# Nanobody mutations against a Shimia Delta-isomerase

A phenylalanine on a helix, next to an aspartate, marked the binding site on 5-carboxymethyl-2-hydroxymuconate Delta-isomerase from Shimia. All structures and binding outcomes here came from computational predictions, not measurements.

Target sequence (possibly a single domain): MPHLILEHSSELSESHDITALMDAVFDLASAHPVFAAAPAAVKVRSIACTNVRSGLTPETFAHLTVKMLSGRSTEAKAGLAEDLLRLLHTHLTGVGSLSVEPVDMEREVYRKRAL

Starting nanobody (VHH), numbered sequentially: QVQLQESGGGSVQAGGSLKLSCAASGRTSDIAIMGWFRQAPGQDREFVATILRDGSSFYADSVKGRFTISRDNAKNTGYLQMNSLKPEDTAVYYCAARLEIRRRGSTAELYWGQGTQVTVSS

The two are predicted to dock like this:
Amino acid sequence: MPHLILEHSSELSESHDITALMDAVFDLASAHPVFAAAPAAVKVRSIACTNVRSGLTPETFAHLTVKMLSGRSTEAKAGLAEDLLRLLHTHLTGVGSLSVEPVDMEREVYRKRAL
Amino acid sequence: QVQLQESGGGSVQAGGSLKLSCAASGRTSDIAIMGWFRQAPGQDREFVATILRDGSSFYADSVKGRFTISRDNAKNTGYLQMNSLKPEDTAVYYCAARLEIRRRGSTAELYWGQGTQVTVSS
Repeated sequence: MPHLILEHSSELSESHDITALMDAVFDLASAHPVFAAAPAAVKVRSIACTNVRSGLTPETFAHLTVKMLSGRSTEAKAGLAEDLLRLLHTHLTGVGSLSVEPVDMEREVYRKRAL
Repeated sequence: QVQLQESGGGSVQAGGSLKLSCAASGRTSDIAIMGWFRQAPGQDREFVATILRDGSSFYADSVKGRFTISRDNAKNTGYLQMNSLKPEDTAVYYCAARLEIRRRGSTAELYWGQGTQVTVSS
């Protein structure tokens, strides 16, 4: 049920190992108290963005959106975000902006089917 | 496939300590995550702690500062050091493992041991 989506400036695909980062994000999310009871439900993906503008130098970025079903406390979401930000920092040295954004999905309207 | 065998459970008075061990066999080089869960009678299985291959670890709030998870990758064994035990820590403790997903045929599902009883008397 949680979706972890990394949007990043496209040059990171050449300058960093995005595959290794996605594997590390999956492992961390799967082991984290917030999701550890159902690690098979964790989904991770990346999106390389080609048209990026930023006021920072370097103007490169990565932003990790963590969509999860509602009901976790602010403290739990903040702790998860801090842990994931530290992971991004470790993998994405030299990138101008790193951010992690936990976002609640509404439980009553979320639908999925898994084989 | 991975098989997990817990040991080290038992009875202890409140305030005491126990160390649980989880020996893994089979495809043990593929274990990405080892963890501990517990289940008291009539309750759902609850998360206790997990540890990644690199030693990064995470804990339930109820055990932070009292429990320490570790793993010895060379011995394919995980450990849970439980200090300052309380009666509410009484449960069956299950070792869990998740394999590396980058290998063909791997799954993100948890493999489970059979559990070891921990009883904390007041």

Initially, nanobody Ile33, Thr50, Leu52 and Phe58 surrounded target Ala31. In CDR3, Arg98, Ile101 and Ala108 rested on target Phe26, and Arg98 also paired with target Asp27. Framework Phe47 and CDR3 Leu110 met the adjoining target stretch from Pro33 to Pro39.

Each round mutated the working design, the best nanobody so far, and was compared with it.

## Round 1: p.Ala32Pro and p.Arg103Gly

Following p.Ala32Pro and p.Arg103Gly, the complex was predicted to be less stable. CDR1 position 32 only grazed target Asp27 either way, and CDR3 position 103 had no lasting contact. Nanobody Ile101 and Ala108 nevertheless left target Phe26, suggesting an indirect change in loop shape. The starting design was kept.

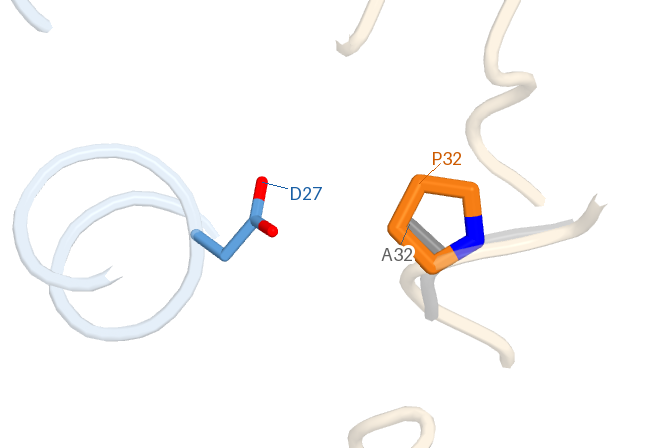
Nanobody p.Ala32Pro beside target Asp27, with the old side chain gray, the new one orange and target residues blue. Only one of the repeated predictions is pictured each time, with dashes for its possible hydrogen bonds; some don't hold up in repeat predictions, and the text doesn't count them.

## Round 2: p.Ala32Pro and p.Ile101Phe

The variant with p.Ala32Pro and p.Ile101Phe had lower predicted affinity than the working design. In CDR3, Phe101 retained target Phe26 and also reached Asp27, while nanobody Pro32 stayed marginal. Nanobody Arg98 lost its Phe26 packing, Asp27 salt bridge and Ser30 hydrogen bond, probably outweighing the added contact. The pair was dropped.

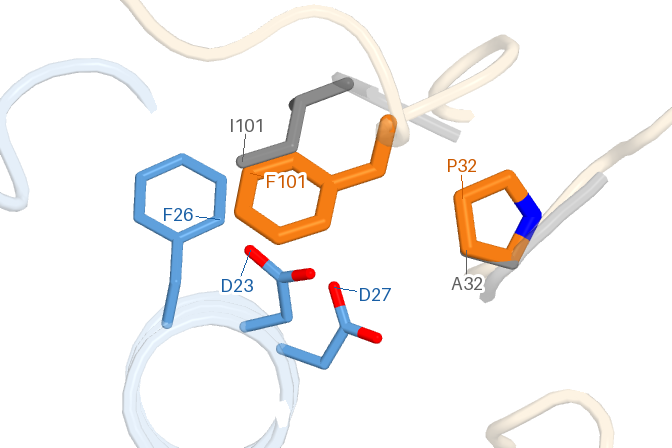
Mutations p.Ile101Phe and p.Ala32Pro near target Asp23, Phe26 and Asp27.

## Round 3: p.Ala32Arg

For the p.Ala32Arg variant, modelled affinity declined. Arginine turned a glancing contact with target Asp27 into a salt bridge, but nanobody Arg98 gave up target Phe26, Asp27 and Ser30 and hydrogen-bonded to the Pro39 backbone instead. The newcomer apparently displaced a better-placed charge and was not kept.

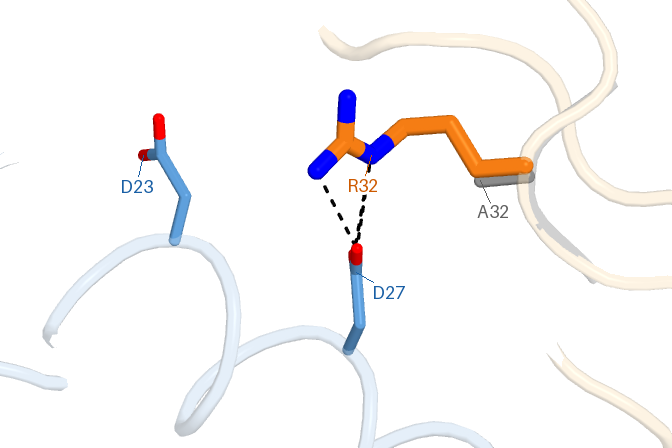
Mutation p.Ala32Arg near target Asp23 and Asp27.

## Round 4: p.Phe58His and p.Leu110Tyr

There was reason to expect much weaker binding with p.Phe58His and p.Leu110Tyr. CDR2 Phe58 had covered target Leu28, Ala31, His32, Pro33 and Asp83, and nanobody Leu110 had met Pro39. More polar side chains may have suited these largely nonpolar patches poorly, but the variant could not be reliably placed, and neither mutation was tested alone. Both were discarded.

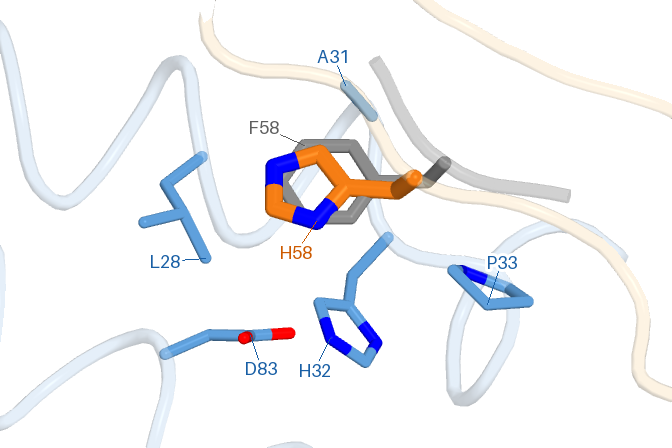
Mutation p.Phe58His with target Leu28, Ala31, His32, Pro33 and Asp83.

## Round 5: p.Arg53Lys

Once p.Arg53Lys was in the sequence, predicted affinity was about the same. The swap preserved a positive charge at a CDR2 position where neither side chain consistently reached the target. The working design was unchanged.

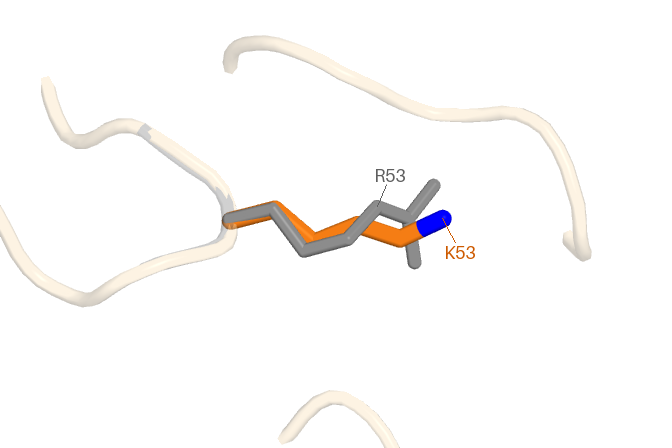
Mutation p.Arg53Lys, with no target residue close enough to draw.

## Round 6: p.Thr50Met, p.Arg102Asn and p.Glu109Val

Following p.Thr50Met, p.Arg102Asn and p.Glu109Val, the modelled complex was less stable. CDR2 Met50 lay against target Leu28, Ala31 and His32 but lacked threonine's hydrogen bond to the Ala31 backbone. In CDR3, position 102 remained unengaged and position 109 lost its slight contact with target Ala40.

The nanobody shifted, gaining polar contacts with target Asp23, Arg86 and His91, while its Ile33, Phe47 and Leu52 each lost a packing partner. That exchange seemed unfavorable, and the mutations were dropped.

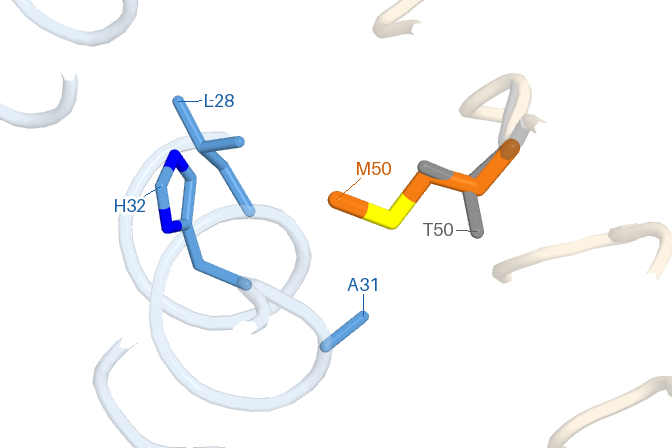
Mutation p.Thr50Met near target Leu28, Ala31 and His32, with the old binder superposed on the new pose.

## Round 7: p.Ile33Asn and p.Ala108Phe

The variant with p.Ile33Asn and p.Ala108Phe had far lower predicted affinity. CDR1 Ile33 had nestled against target Asp27, Ser30 and Ala31, and nanobody Ala108 against Phe26. No dependable binding arrangement emerged. Lost nonpolar packing at 33 or crowding at 108 could have been responsible, and neither mutation was retained.

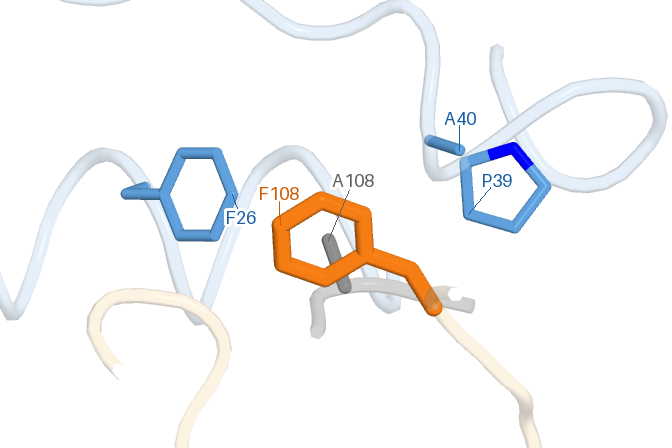
Mutation p.Ala108Phe near target Phe26, Pro39 and Ala40.

## Round 8: p.Arg98Asp

For the p.Arg98Asp variant, computed affinity fell sharply, and its position on the target was uncertain. Aspartate was too short to reproduce arginine's contacts with target Phe26 and Ser30, and presumably repelled target Asp27. Arg98 stayed.

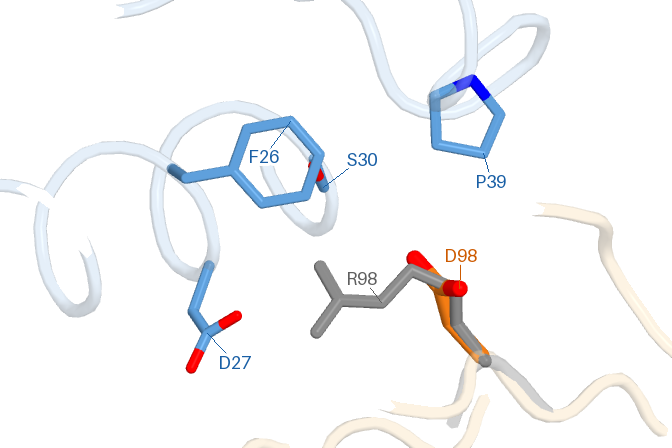
Mutation p.Arg98Asp near target Phe26, Asp27, Ser30 and Pro39, with the variant superposed on the earlier pose.

## Round 9: p.Ile101Phe and p.Leu110Trp

There was reason to expect stronger binding with p.Ile101Phe and p.Leu110Trp. Nanobody Phe101 continued to touch target Phe26. Nanobody Trp110 kept leucine's packing on target Pro39 and added a hydrogen bond to the Ala36 backbone, which an indole NH can donate and leucine's side chain cannot. Nanobody Glu109 also settled onto target Ala40. Both mutations entered the working design, their separate contributions unresolved.

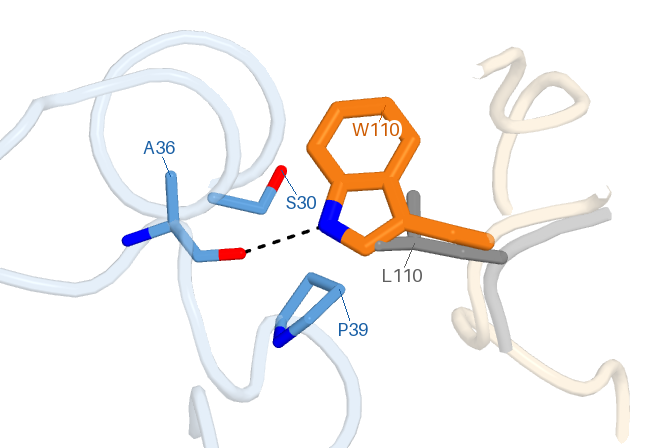
Mutation p.Leu110Trp near target Ser30, Ala36 and Pro39.

## Round 10: p.Ile33Phe and p.Thr50Val

Once p.Ile33Phe and p.Thr50Val were present, predicted affinity was much lower, with no trustworthy placement. Both original side chains had touched target Ala31. Valine resembled threonine in shape but lacked the hydroxyl to bond with that backbone, while phenylalanine may have been too bulky. The pair was rejected.

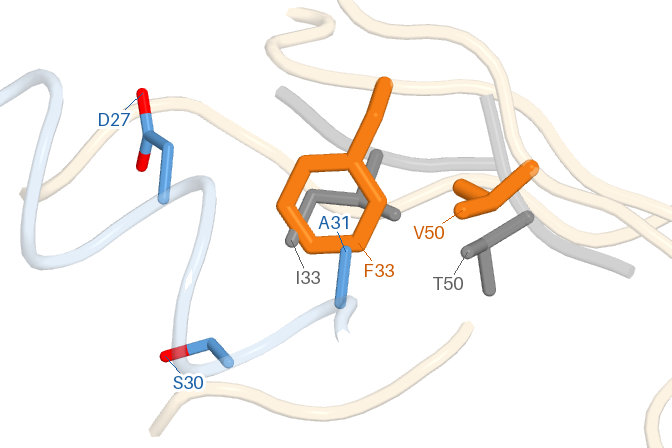
Mutations p.Ile33Phe and p.Thr50Val near target Asp27, Ser30 and Ala31.

## Round 11: p.Trp110Lys

Following p.Trp110Lys, the complex was predicted to be far less stable. Lysine kept neither the bond to target Ala36 nor the packing on Pro39. Nanobody Phe37 also left target Ala36, and nanobody Ala108 and Glu109 left Ala40. A flexible, charged chain seemed a poor match for this nonpolar stretch, and Trp110 stayed.

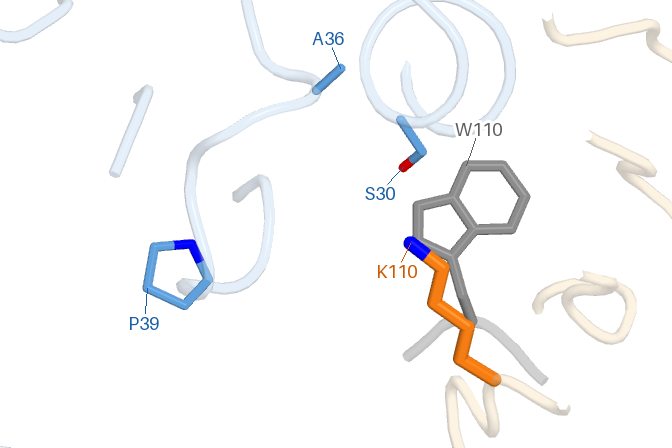
Mutation p.Trp110Lys near target Ser30, Ala36 and Pro39.

## Round 12: p.Phe101Pro and p.Ala108Gly

The variant with p.Phe101Pro and p.Ala108Gly had lower modelled affinity. Nanobody Pro101 still met target Phe26, but Gly108, lacking alanine's methyl group, only brushed target Ala40. Nanobody Phe37 and Glu109 lost their packing, and Trp110 its hydrogen bond. Either mutation could have reshaped CDR3, and neither was kept.

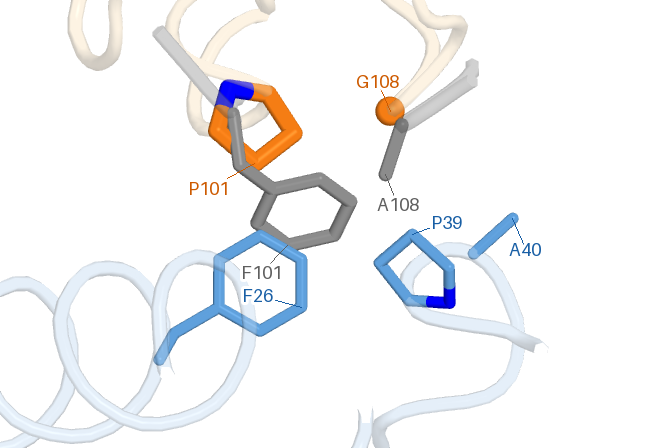
Mutations p.Ala108Gly and p.Phe101Pro near target Phe26, Pro39 and Ala40.

## Round 13: p.Trp110Val

For the p.Trp110Val variant, predicted affinity declined steeply. Valine lost target Ala36 and Pro39, and nanobody Ala108 and Glu109 again left target Ala40. Since leucine had reached Pro39, the position appeared to need length as well as hydrophobicity. Trp110 remained.

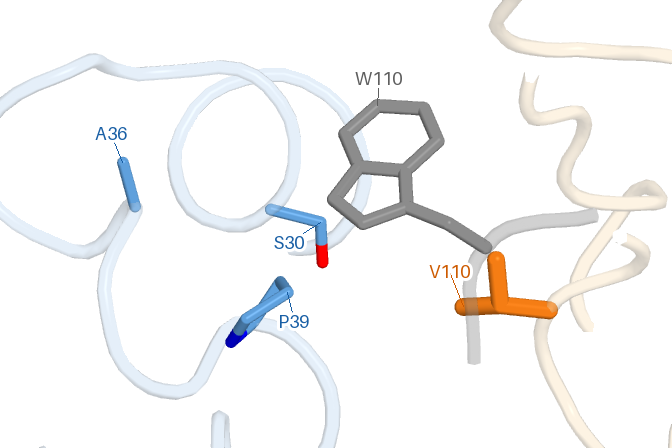
Mutation p.Trp110Val near target Ser30, Ala36 and Pro39.

## Round 14: p.Ser57Arg

There was reason to expect that p.Ser57Arg strengthened binding. Neither serine nor arginine at this CDR2 position held a persistent target contact, so the contacts did not explain the gain. Arg57 joined the working design.

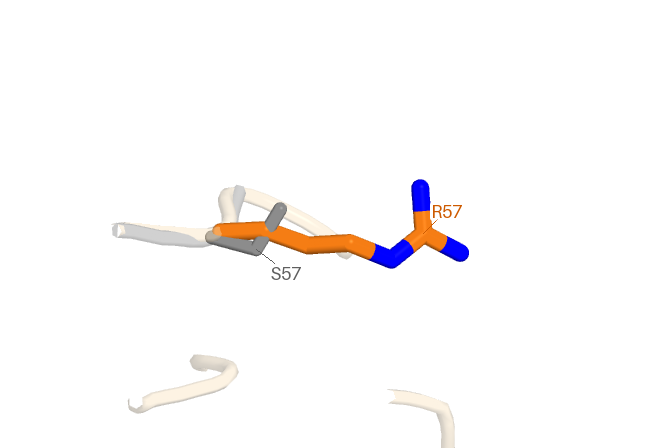
Mutation p.Ser57Arg, with no target residue within drawing distance.

## Round 15: p.Arg98Met, p.Arg102Trp and p.Glu109Asn

Once p.Arg98Met, p.Arg102Trp and p.Glu109Asn were introduced, computed affinity was far lower. Nanobody Met98 touched target Ser30 and Pro39 but lost the Asp27 salt bridge and Ser30 hydrogen bond. Nanobody Trp102 leaned on target Asp23, which arginine had only grazed, and Asn109 loosened from target Ala40.

Nanobody Ile33 gained packing on target Ser30, and Ala108 a backbone hydrogen bond with Ala40. These gains apparently could not offset the lost charge pairing, although no mutation was isolated. All three were dropped.

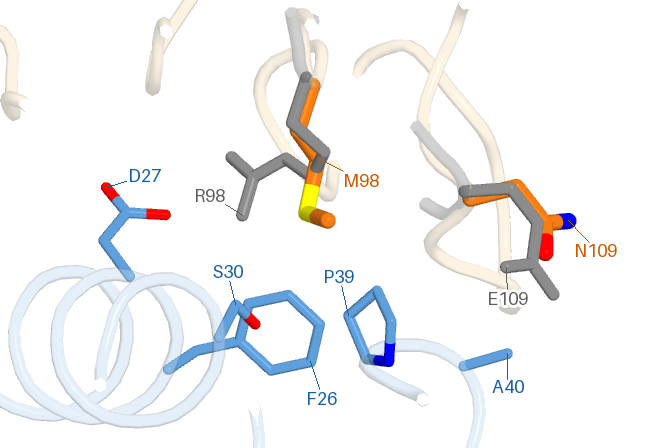
Mutations p.Arg98Met and p.Glu109Asn near target Phe26, Asp27, Ser30, Pro39 and Ala40.

## Round 16: p.Leu52Lys

Following p.Leu52Lys, the modelled complex was much less stable, without a reliable geometry. CDR2 Leu52 had lain against target Asp27 and Ala31. Despite the nearby acid, this spot seemed to need nonpolar packing more than positive charge. Leu52 stayed.

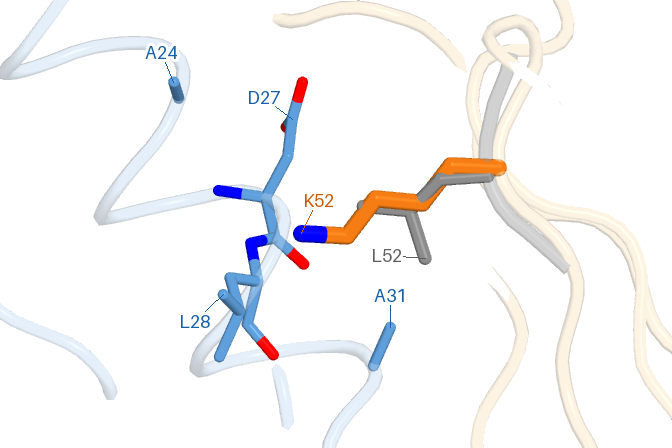
Mutation p.Leu52Lys near target Ala24, Asp27, Leu28 and Ala31, with the variant superposed on the earlier pose.

## Round 17: p.Ala32Pro, p.Arg53Lys and p.Ser106Gly

The variant with p.Ala32Pro, p.Arg53Lys and p.Ser106Gly had higher predicted affinity. Nanobody Pro32 picked up a faint contact with target Asp27, while positions 53 and 106, in CDR2 and CDR3, remained unengaged. These contacts explained little, though proline and glycine may have adjusted the loops. All three were kept, including the proline present in two earlier unfavorable pairs.

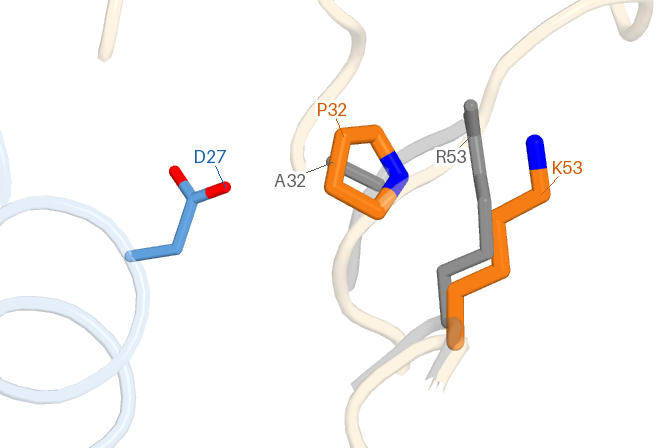
Mutations p.Ala32Pro and p.Arg53Lys, with target Asp27.

## The final design

The best design overall combined p.Ala32Pro, p.Arg53Lys, p.Ser57Arg, p.Ile101Phe, p.Ser106Gly and p.Leu110Trp. It was predicted to bind far better than the start, with a confidently modelled interface.

Final sequence: QVQLQESGGGSVQAGGSLKLSCAASGRTSDIPIMGWFRQAPGQDREFVATILKDGSRFYADSVKGRFTISRDNAKNTGYLQMNSLKPEDTAVYYCAARLEFRRRGGTAEWYWGQGTQVTVSS

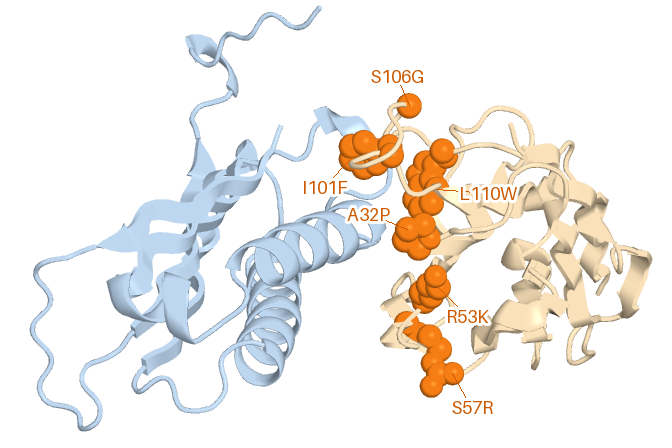
The final complex, with the target pale blue, the binder pale orange and side chains differing from the start as orange spheres.

## What the predictions favor

At the target's acidic helix, the predictions favored nanobody Arg98 paired with target Asp27 and hydrogen-bonded to Ser30. In the final model, nanobody Arg102 also paired with target Asp23 and Asp27, and Arg103 with Asp23.

Around target Ala31, they favored nonpolar nanobody Ile33, Leu52 and Phe58, with Thr50 bonding to the backbone. Further along, large nanobody Trp110 bonded to target Ala36 and covered Pro39, supported by framework Phe37 and Phe47. Nanobody Phe101 and small Ala108 met target Phe26. Evidence for positions 33, 50, 58, 101 and 108 came only from combined mutations.

The predictions argued against removing the positive charge at nanobody position 98, adding a competing arginine at 32, placing lysine at 52 or 110, and shrinking 110 to valine. New contacts did not pay off when established ones were displaced.